The surface covered by this antibody Fv, on an ester cyclase from Roseobacter, combined exposed strands and neighbouring loops with helical residues at the edges. Every structure and outcome described here was computed, and none was measured.

Target sequence: MTSKNDTLRNWYATVWEAGELDEIPRFFVNQGGNSYSGGYALLPDFATATGELKEWLTILSTFVTGIRVNILHTIEEGDWISAMMEITCQRCDTGDHVTAYQQVSMRIVGGKIAESYPVFDFIRFFEQLGQLPPDTHALLLTGACLK

Starting Fv: VH: EVQLVESGGGLIQPGGSLRLSCAASGLEIRKNHMSWVRQAPGKGLEWVSVIYIKGNTNYADSVKGRFTISRDNSKNTLYLQMNSLRAEDTAVYYCARGNGYLDSWGQGTLVTVSS VL: DIQMTQSPSSLSASVGDRVTITCQASQDIKKYLNWYQQKPGKAPKLLIYDASRLATGVPSRFSGSGSGTDFTFTISSLQPEDIATYYCQQGDSLPLTFGQGTRLEIK

Predicted complex (target, then binder):
């Protein structure tokens, strides 16, 4: 019944936009008494683990608010859907707008996420939050180190 | 569901002071950016001030140094302290949830500054 | 400060008409343009935020579009209850600024 596109869009709308963090497990496959936390993540662990994701999103909400996800396009192949998206929010301290881009590939089976591989532009995100110096991305591309 | 209720408006002479209150229900003041917007009689809308989630503030140039936005999270109430009032401060004052865009508004309270 | 200019200043239309109001910003505000409805004696009500996103509970006959400096607000089929003044407002940077308003009346 639920398409891969619907699952993907409902995931971001429910958890990331609406902040319904207790709904996270309903989006992922389960087996027996264990929670599925697997898949190949481009970043460590918490991007794919349901319990760790809840903790991360709780931390994130302490310094950004008003997360909106604009899905720009999707590509489907078999059980997979890939999406390019623009993510916007506001800083909790200044109200400044923050814009970052994400690519994600998900394997979706029976309307549930079996694997998720997000790639998020953390450097540009943290520059806009003031947690990294401005132009860190440009500095690092010269081969310089951040001290 | 969300309700914002302003109070504290009235008639005041130039140079006087007033404190406006905005009691909130259905949202937590501490978890939201909160703004004041005013509207002079028969005129358009003018942003006045914002208090961010972390407690930082900003003001319109026309009120900077005279007005102070604040909140009491335990009472779930937003305030606007208005000092050195001038005739041009005469307006209906609205509290609103948000920064950027303002998605919940109170009914407004009228402040009239007149000799 | 970013100046917001609405057109027209006032407008008369019949029930069922398509109504269009435009808003121009004095500089690029990306998509951070909002539309409010204000009925006489009432507070403004958010209809559209971030150029095109419909606020909760707002009827689908209302829509918005645009980016950069030029924005459009549309009522697809005017209803009697849509009599109001409509304001655009930029949310890109402080101070937040509003257009001068468009008064909409029914013929």
């Amino acid at each position: 019944m639920t398409s891969k596109n619907d699952t993907l869009r409902n995931w971001y709308a429910t958890v990331w936009e609406a902040g319904e963090l207790d709904e996270i497990p309903r989006f992922f496959v389960n087996q027996g008494g264990n929670s599925y936390s697997g898949g190949y993540a481009l970043l460590p662990d918490f991007a794919t683990a349901t319990g760790e994701l809840k903790e991360w999103l709780t931390i994130l909400s302490t310094f950004v608010t008003g997360i909106r996800v604009n899905i720009l396009h999707t590509i489907e192949e078999g059980d997979w859907i890939s999406a390019m998206m623009e993510i916007t929010c506001q800083r909790c301290d200044t109200g400044d707008h923050v814009t970052a881009y994400q690519q994600v590939s998900m394997r979706i089976v029976g309307g549930k996420i079996a694997e998720s591989y997000p790639v998020f532009d953390f450097i540009r995100f943290f520059e806009q939050l003031g947690q990294l110096p401005p132009d860190t991305h440009a500095l690092l591309l010269t081969g310089a180190c951040l001290k | 569901e969300v309700q914002l209720v302003e109070s504290g408006g009235g008639l005041i002479q130039p140079g006087g002071s007033l404190r406006l209150s905005c009691a909130a229900s259905g949202l937590e003041i501490r978890k939201n950016h909160m703004s004041w917007v005013r509207q002079a009689p028969g005129k358009g809308l003018e942003w006045v001030s914002v208090i961010y989630i972390k407690g930082n503030t900003n003001y319109a140039d026309s009120v900077k140094g005279r007005f102070t936005i604040s909140r009491d999270n335990s009472k779930n109430t937003l305030y606007l302290q208005m000092n050195s009032l001038r005739a041009e401060d005469t307006a209906v004052y609205y509290c609103a949830r948000g920064n950027g865009y303002l998605d919940s508004w109170g009914q407004g309270t009228l402040v009239t500054v007149s000799s | 400060d970013i100046q917001m200019t609405q057109s027209p200043s006032s407008l008369s239309a019949s029930v069922g008409d398509r109504v269009t109001i435009t808003c121009q910003a004095s500089q690029d505000i990306k998509k951070y343009l909002n539309w409010y409805q204000q009925k006489p004696g009432k507070a403004p009500k958010l209809l559209i935020y971030d150029a095109s996103r419909l606020a909760t509970g707002v009827p689908s006959r209302f829509s918005g579009s645009g980016s950069g400096t030029d924005f459009t607000f549309t009522i697809s089929s005017l209803q009697p209850e849509d009599i109001a003044t409509y304001y655009c407002q930029q949310g890109d940077s402080l101070p937040l600024t509003f257009g001068q308003g468009t008064r909409l009346e029914i013929k």

Numbering runs sequentially along each chain. Antibody residues are marked VH or VL, and all others belong to the target. In the starting model, VH gripped the loop from Cys92 to Thr94, along with Thr65, Gln90 and Gly95. VL reached Glu17, Glu86 and His97, and both chains met Arg68. Each candidate was made from, and compared with, the best design so far, called the incumbent.

## Candidate 1: VL 31

VL K31E was predicted to impair binding severely. In CDR-L1, VL Lys31 had formed a salt bridge with Glu86, whereas the variant could not be placed on the target with confidence. Reversing the charge probably turned an attraction into repulsion between carboxylates. The starting design remained the incumbent.

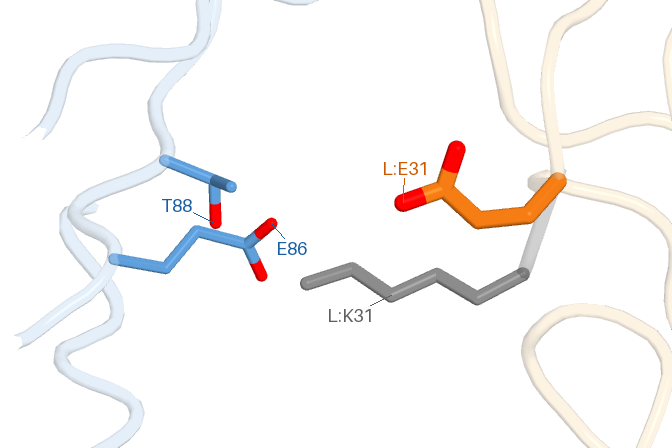
VL K31E is shown near Glu86 and Thr88, with the old side chain gray, the new one orange and target residues blue, as in all close-ups. Dashes in these pictures mark polar contacts in a single prediction; the text goes by what most predictions agree on, which may be fewer bonds.

## Candidate 2: VH 33

With VH H33Y, predicted binding was much weaker, and the change was dropped. VH His33 in CDR-H1 had rested against Thr65 and Cys92 while hydrogen bonding to Gln90 and the Arg91 backbone. No reliable complex emerged with tyrosine, whose longer side chain may not have suited a site fitted by the compact, polar imidazole.

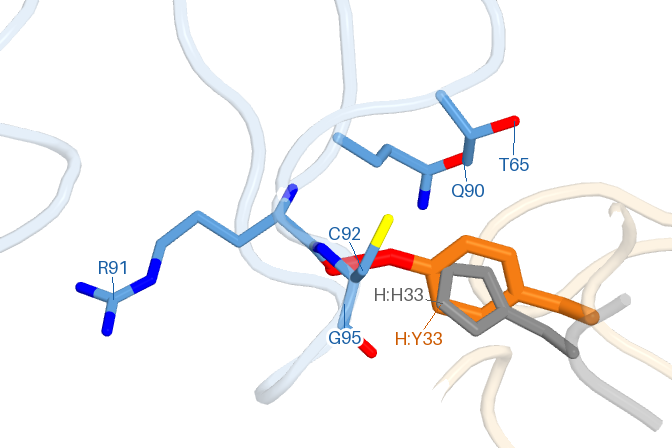
VH H33Y is shown with Thr65, Gln90, Arg91, Cys92 and Gly95.

## Candidate 3: VH 56, VH 101 and VL 32

VH N56S/Y101I with VL Y32M ranked far worse and was discarded. VH Asn56 had only grazed Asp93, but VH Tyr101 had hydrogen bonded to Arg68, and VL Tyr32 had lain against His97. Removing both aromatic rings could have loosened the fit, although the uncertain pose and simultaneous changes left the cause unresolved.

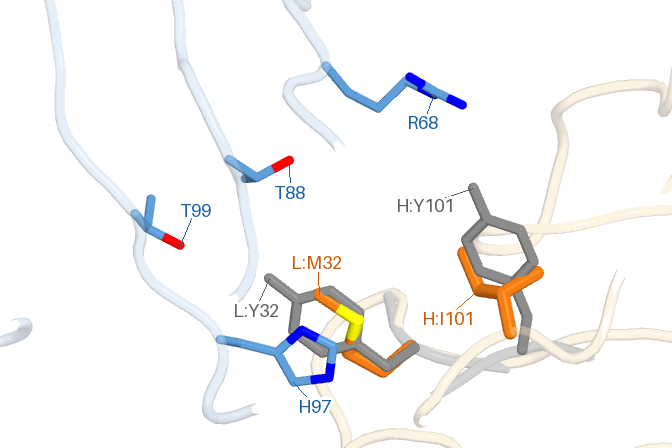
VL Y32M and VH Y101I, overlaid on the earlier design's pose, are shown with Arg68, Thr88, His97 and Thr99.

## Candidate 4: VH 58

VH N58K was predicted to improve binding and gave a new incumbent. Neither asparagine nor lysine at this CDR-H2 position made a persistent contact with the target, so the contacts did not explain the gain.

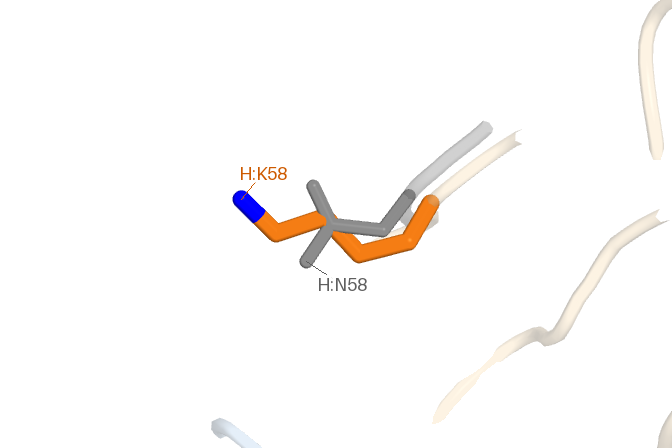
VH N58K is shown with no target residue near enough to draw.

## Candidate 5: VH 52

Predicted affinity increased with VH Y52L, which joined VH N58K in the incumbent. The CDR-H2 tyrosine had covered Asp93, Thr94 and Gly95 and hydrogen bonded to the Thr94 backbone. Leucine touched only Thr94, and VL Tyr49 also stopped packing against Arg68. A gain despite reduced contact suggested that the hydrogen bond was dispensable and that a nonpolar side chain suited this spot.

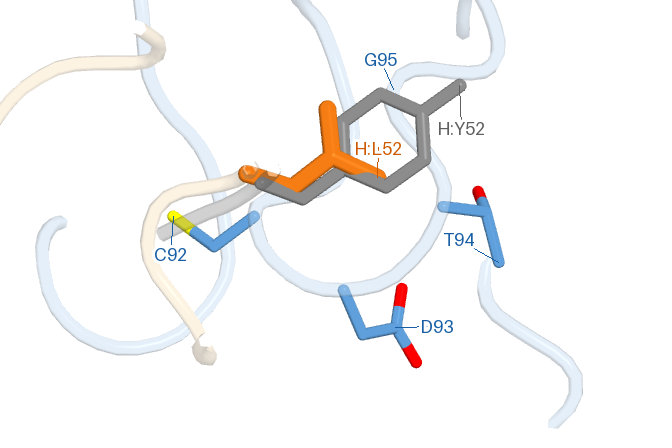
VH Y52L is shown with Cys92, Asp93, Thr94 and Gly95.

## Candidate 6: VL 52

VL S52N left predicted binding essentially unchanged and was not kept. This CDR-L2 position had no lasting target contact with either polar residue. Its neighbour VL Arg53 lost a hydrogen bond to the Val69 backbone, apparently at little cost.

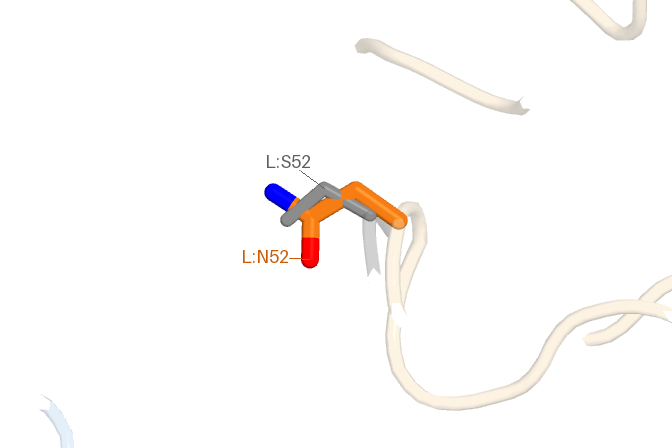
VL S52N is shown with no target residue within drawing range.

## Candidate 7: VH 29

VH I29L was predicted to be tolerated, without displacing the incumbent. Neither residue engaged the target consistently from CDR-H1, and exchanging hydrophobic side chains of equal size probably disturbed the loop very little.

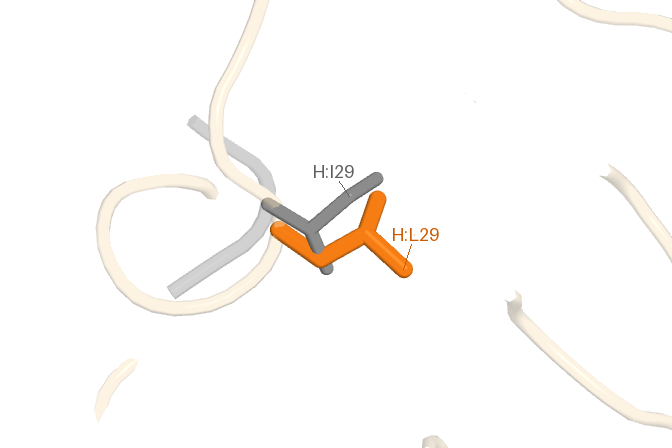
VH I29L is shown without target residues, none being close enough.

## Candidate 8: VL 31, 32 and 53

VL K31R/Y32I/R53D was predicted to be highly damaging and was set aside. VL Arg53 in CDR-L2 had formed a salt bridge with Glu17, hydrogen bonded to Asn70 and the Val69 backbone, and leaned on Arg68 despite their like charges. Aspartate there might have repelled Glu17. However, isoleucine also removed the ring against His97, and arginine reshaped the positive partner of Glu86. No dependable pose was found, and no single change could be blamed.

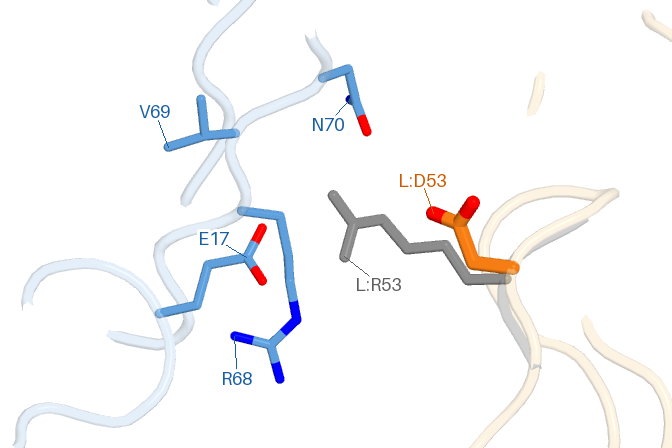
VL R53D, superimposed on the earlier design's pose, is shown with Glu17, Arg68, Val69 and Asn70.

## Candidate 9: VL 55

VL A55Q ranked about level with the incumbent, which stayed in place. Neither alanine nor the longer glutamine held a contact with the target from this part of CDR-L2. The hydrogen bond from VL Arg53 to Asn70 disappeared, suggesting that it too contributed little.

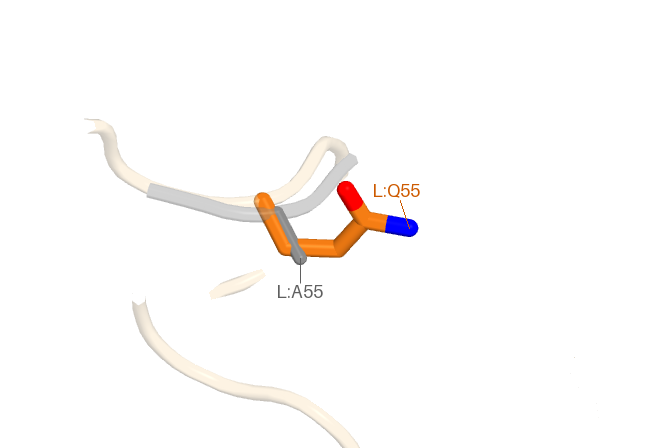
VL A55Q is shown with no target residue in range.

## Candidate 10: VL 32

Predicted affinity decreased sharply with VL Y32R, so tyrosine was retained. Arginine still lay against His97, but VL Lys31 lost its salt bridge with Glu86 and VL Arg53 no longer packed against Arg68. New contacts elsewhere did not compensate: VH His33 against Gln90, VH Asn56 to the Asp93 backbone, and VL Tyr49 against Arg68. Merely reaching His97 seemed insufficient, and the flat aromatic ring may have helped position the rest of CDR-L1.

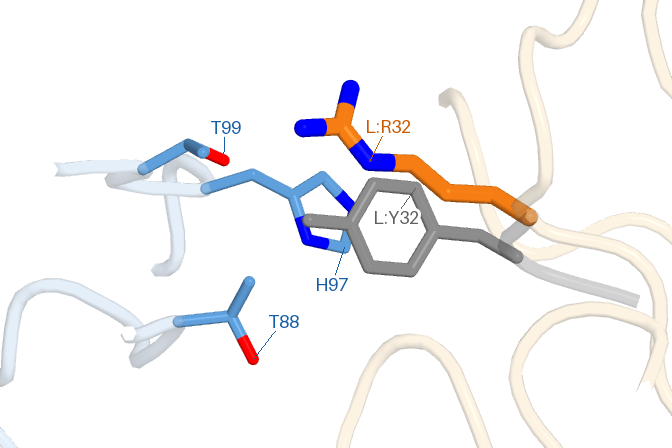
VL Y32R is shown with Thr88, His97 and Thr99.

## Candidate 11: VH 33, VH 53 and VL 92

VH H33F/I53Q with VL D92E was predicted to impair binding and was not adopted. VH Phe33 kept the histidine's packing against Thr65 and Cys92 and extended it to Gln90 and Gly95. VH Gln53 still touched Cys92 but lost the isoleucine's contact with Thr65 and its main-chain hydrogen bond to Cys92. VL 92 only brushed His97 with either acid. Meanwhile, VH Asn99 lost its hydrogen bonds to Gln90 and Gly95. The extra packing seemed a poor trade for these polar contacts, though the changes were not separated.

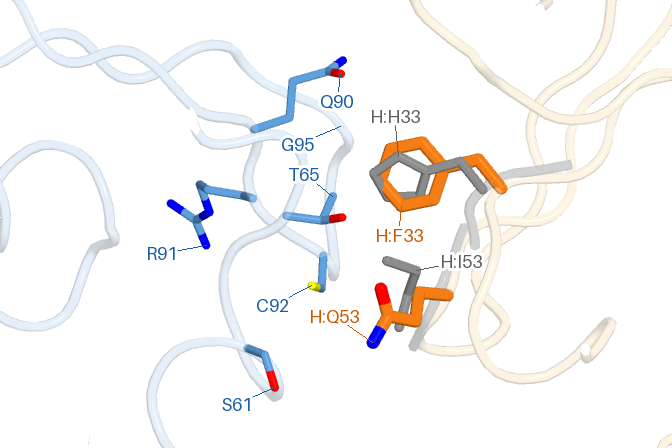
VH H33F/I53Q is shown with Ser61, Thr65, Gln90, Arg91, Cys92 and Gly95.

## Candidate 12: VH 56, VH 99 and VL 53

For VH N56S/N99D with VL R53N, predicted binding was far weaker, and the incumbent stood. In CDR-H3, VH Asn99 had hydrogen bonded to Gln90 and the Gly95 backbone. Aspartate has a similar shape but lacks the amide donor, while asparagine at VL 53 could not form a salt bridge with Glu17. Either seemed a likelier cause than the marginal VH 56 contact with Asp93, but the variant's position on the target was too uncertain to tell.

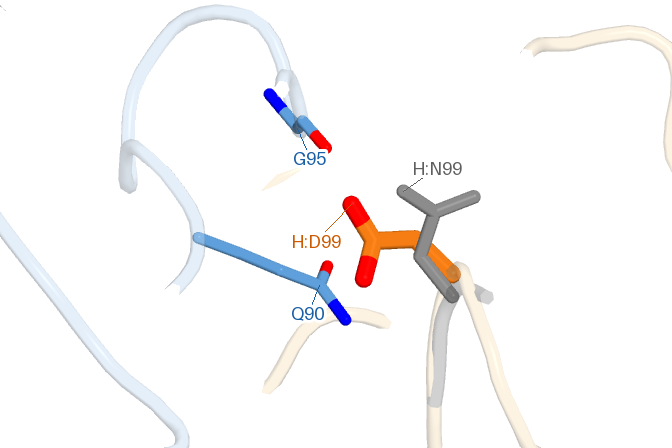
VH N99D, placed on the earlier design's pose, is shown with Gln90 and Gly95.

## Candidate 13: VH 101

VH Y101P was predicted to be neutral and was not carried forward. Proline gave up the tyrosine's hydrogen bond to Arg68 and made no steady contact of its own, and VH Asn99 lost a hydrogen bond to Gln90. VL Tyr49 regained its packing against Arg68, perhaps offsetting these losses. The result hinted that losing VH Tyr101 was not enough to explain candidate 3.

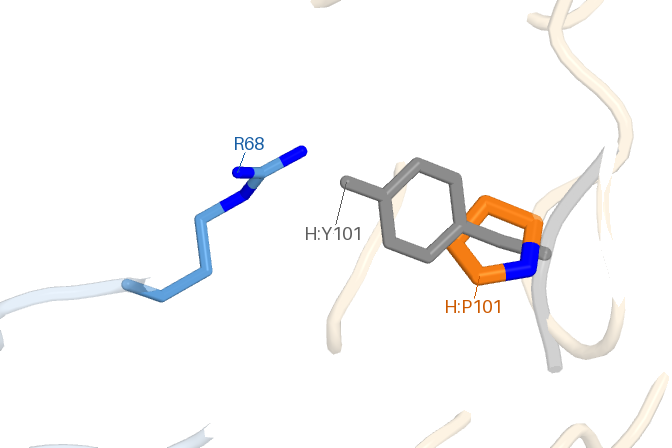
VH Y101P is shown with Arg68.

## Candidate 14: VH 99, VL 50 and VL 92

VH N99Q with VL D50S/D92H ranked much worse and was rejected. Glutamine kept the amide but lengthened its reach, possibly spoiling the hydrogen bonds to Gln90 and Gly95. VL Asp50 and VL Asp92 had only skimmed Arg68 and His97, respectively, yet losing their negative charges could also have mattered. Without a trustworthy pose, these possibilities remained open.

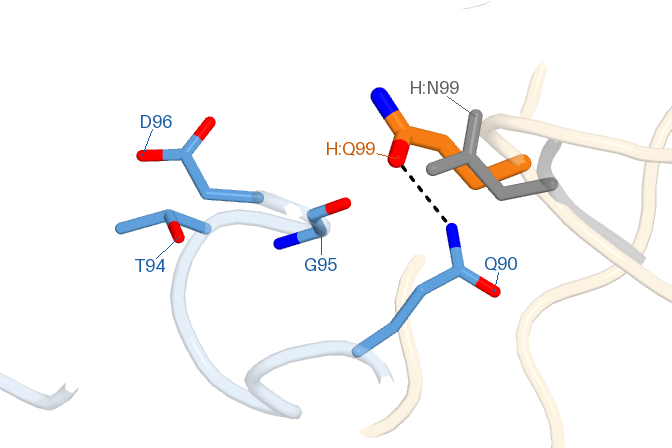
VH N99Q is shown with Gln90, Thr94, Gly95 and Asp96.

## Candidate 15: VH 56

VH N56G made no clear difference to predicted affinity, and the incumbent kept its asparagine. Glycine removed the faint contact with Asp93, so this CDR-H2 side chain appeared to contribute little.

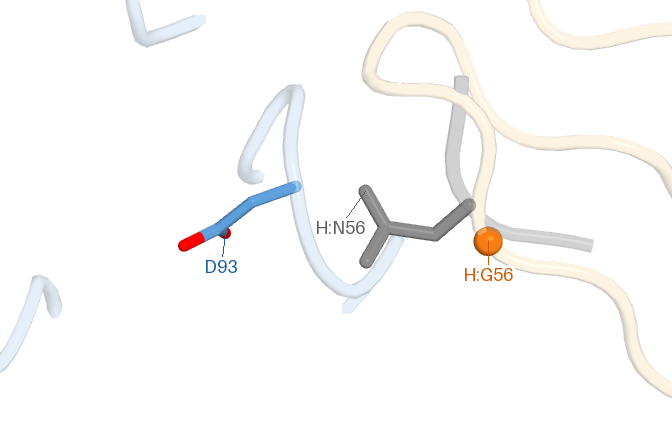
VH N56G is shown with Asp93.

## Candidate 16: VH 52, VH 56 and VL 49

VH L52F/N56G with VL Y49S was predicted to be advantageous and became the incumbent. Where leucine had touched only Thr94, VH Phe52 spread across Asp93, Thr94 and Gly95, restoring the original tyrosine's coverage without its hydroxyl. VH Gly56 made no steady contact. In the framework, VL Ser49 preserved the hydrogen bond to Arg68, and its smaller size may have let VH Tyr101 pack against that arginine, as it now did. VL Arg53 lost its hydrogen bonds to Val69 and Asn70. Since VH N56G alone had been neutral, the other changes were plausible contributors, but neither was isolated.

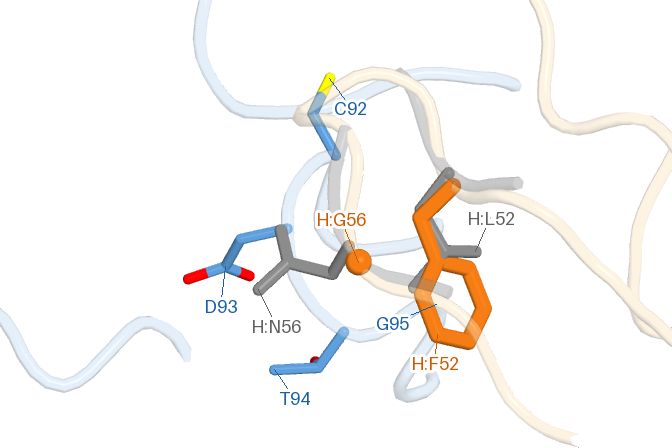
VH L52F/N56G is shown with Cys92, Asp93, Thr94 and Gly95.

## The resulting design

Candidate 16 was the best overall, carrying VH Y52F/N56G/N58K and VL Y49S relative to the start. Its predicted binding was far stronger than that of the starting Fv, and its interface was modelled with confidence.

Final Fv: VH: EVQLVESGGGLIQPGGSLRLSCAASGLEIRKNHMSWVRQAPGKGLEWVSVIFIKGGTKYADSVKGRFTISRDNSKNTLYLQMNSLRAEDTAVYYCARGNGYLDSWGQGTLVTVSS VL: DIQMTQSPSSLSASVGDRVTITCQASQDIKKYLNWYQQKPGKAPKLLISDASRLATGVPSRFSGSGSGTDFTFTISSLQPEDIATYYCQQGDSLPLTFGQGTRLEIK

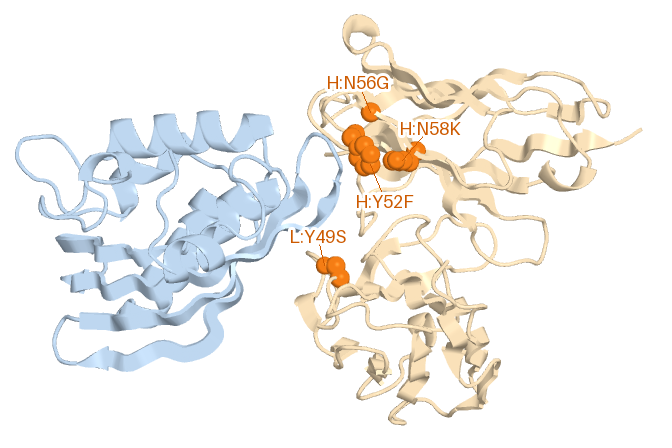
The whole final complex is shown with the target pale blue, the Fv pale orange and side chains differing from the start as orange spheres.

## What the predictions favored

Around the Cys92 loop, the predictions favored nonpolar packing beside well-placed hydrogen bonds. This meant leucine or phenylalanine at VH 52, histidine at VH 33 and, on evidence from combined changes, isoleucine at VH 53 and asparagine at VH 99. VH Lys54, never varied, held the Thr62 and Cys92 backbones. Lysine was preferred at VH 58 for no visible reason.

At His97, the favored arrangement paired aromatic VL Tyr32 with a backbone hydrogen bond from VL Gly91. Arg68 was met by hydrogen bonds from VL Ser49 and the replaceable VH Tyr101, plus a salt bridge from VL Asp50 in the final model. Positive residues suited the acidic edges: VL Arg53 at Glu17 and VL Lys31 near Glu86, although the latter bridge was not evident in the final model.

The clearest things to avoid were glutamate at VL 31, tyrosine at VH 33 and arginine at VL 32. Replacing VH Asn99 or VL Arg53 also looked risky, though both were changed only in combinations. The single changes tried at VH 29, VH 56, VL 52 and VL 55 offered no predicted gain.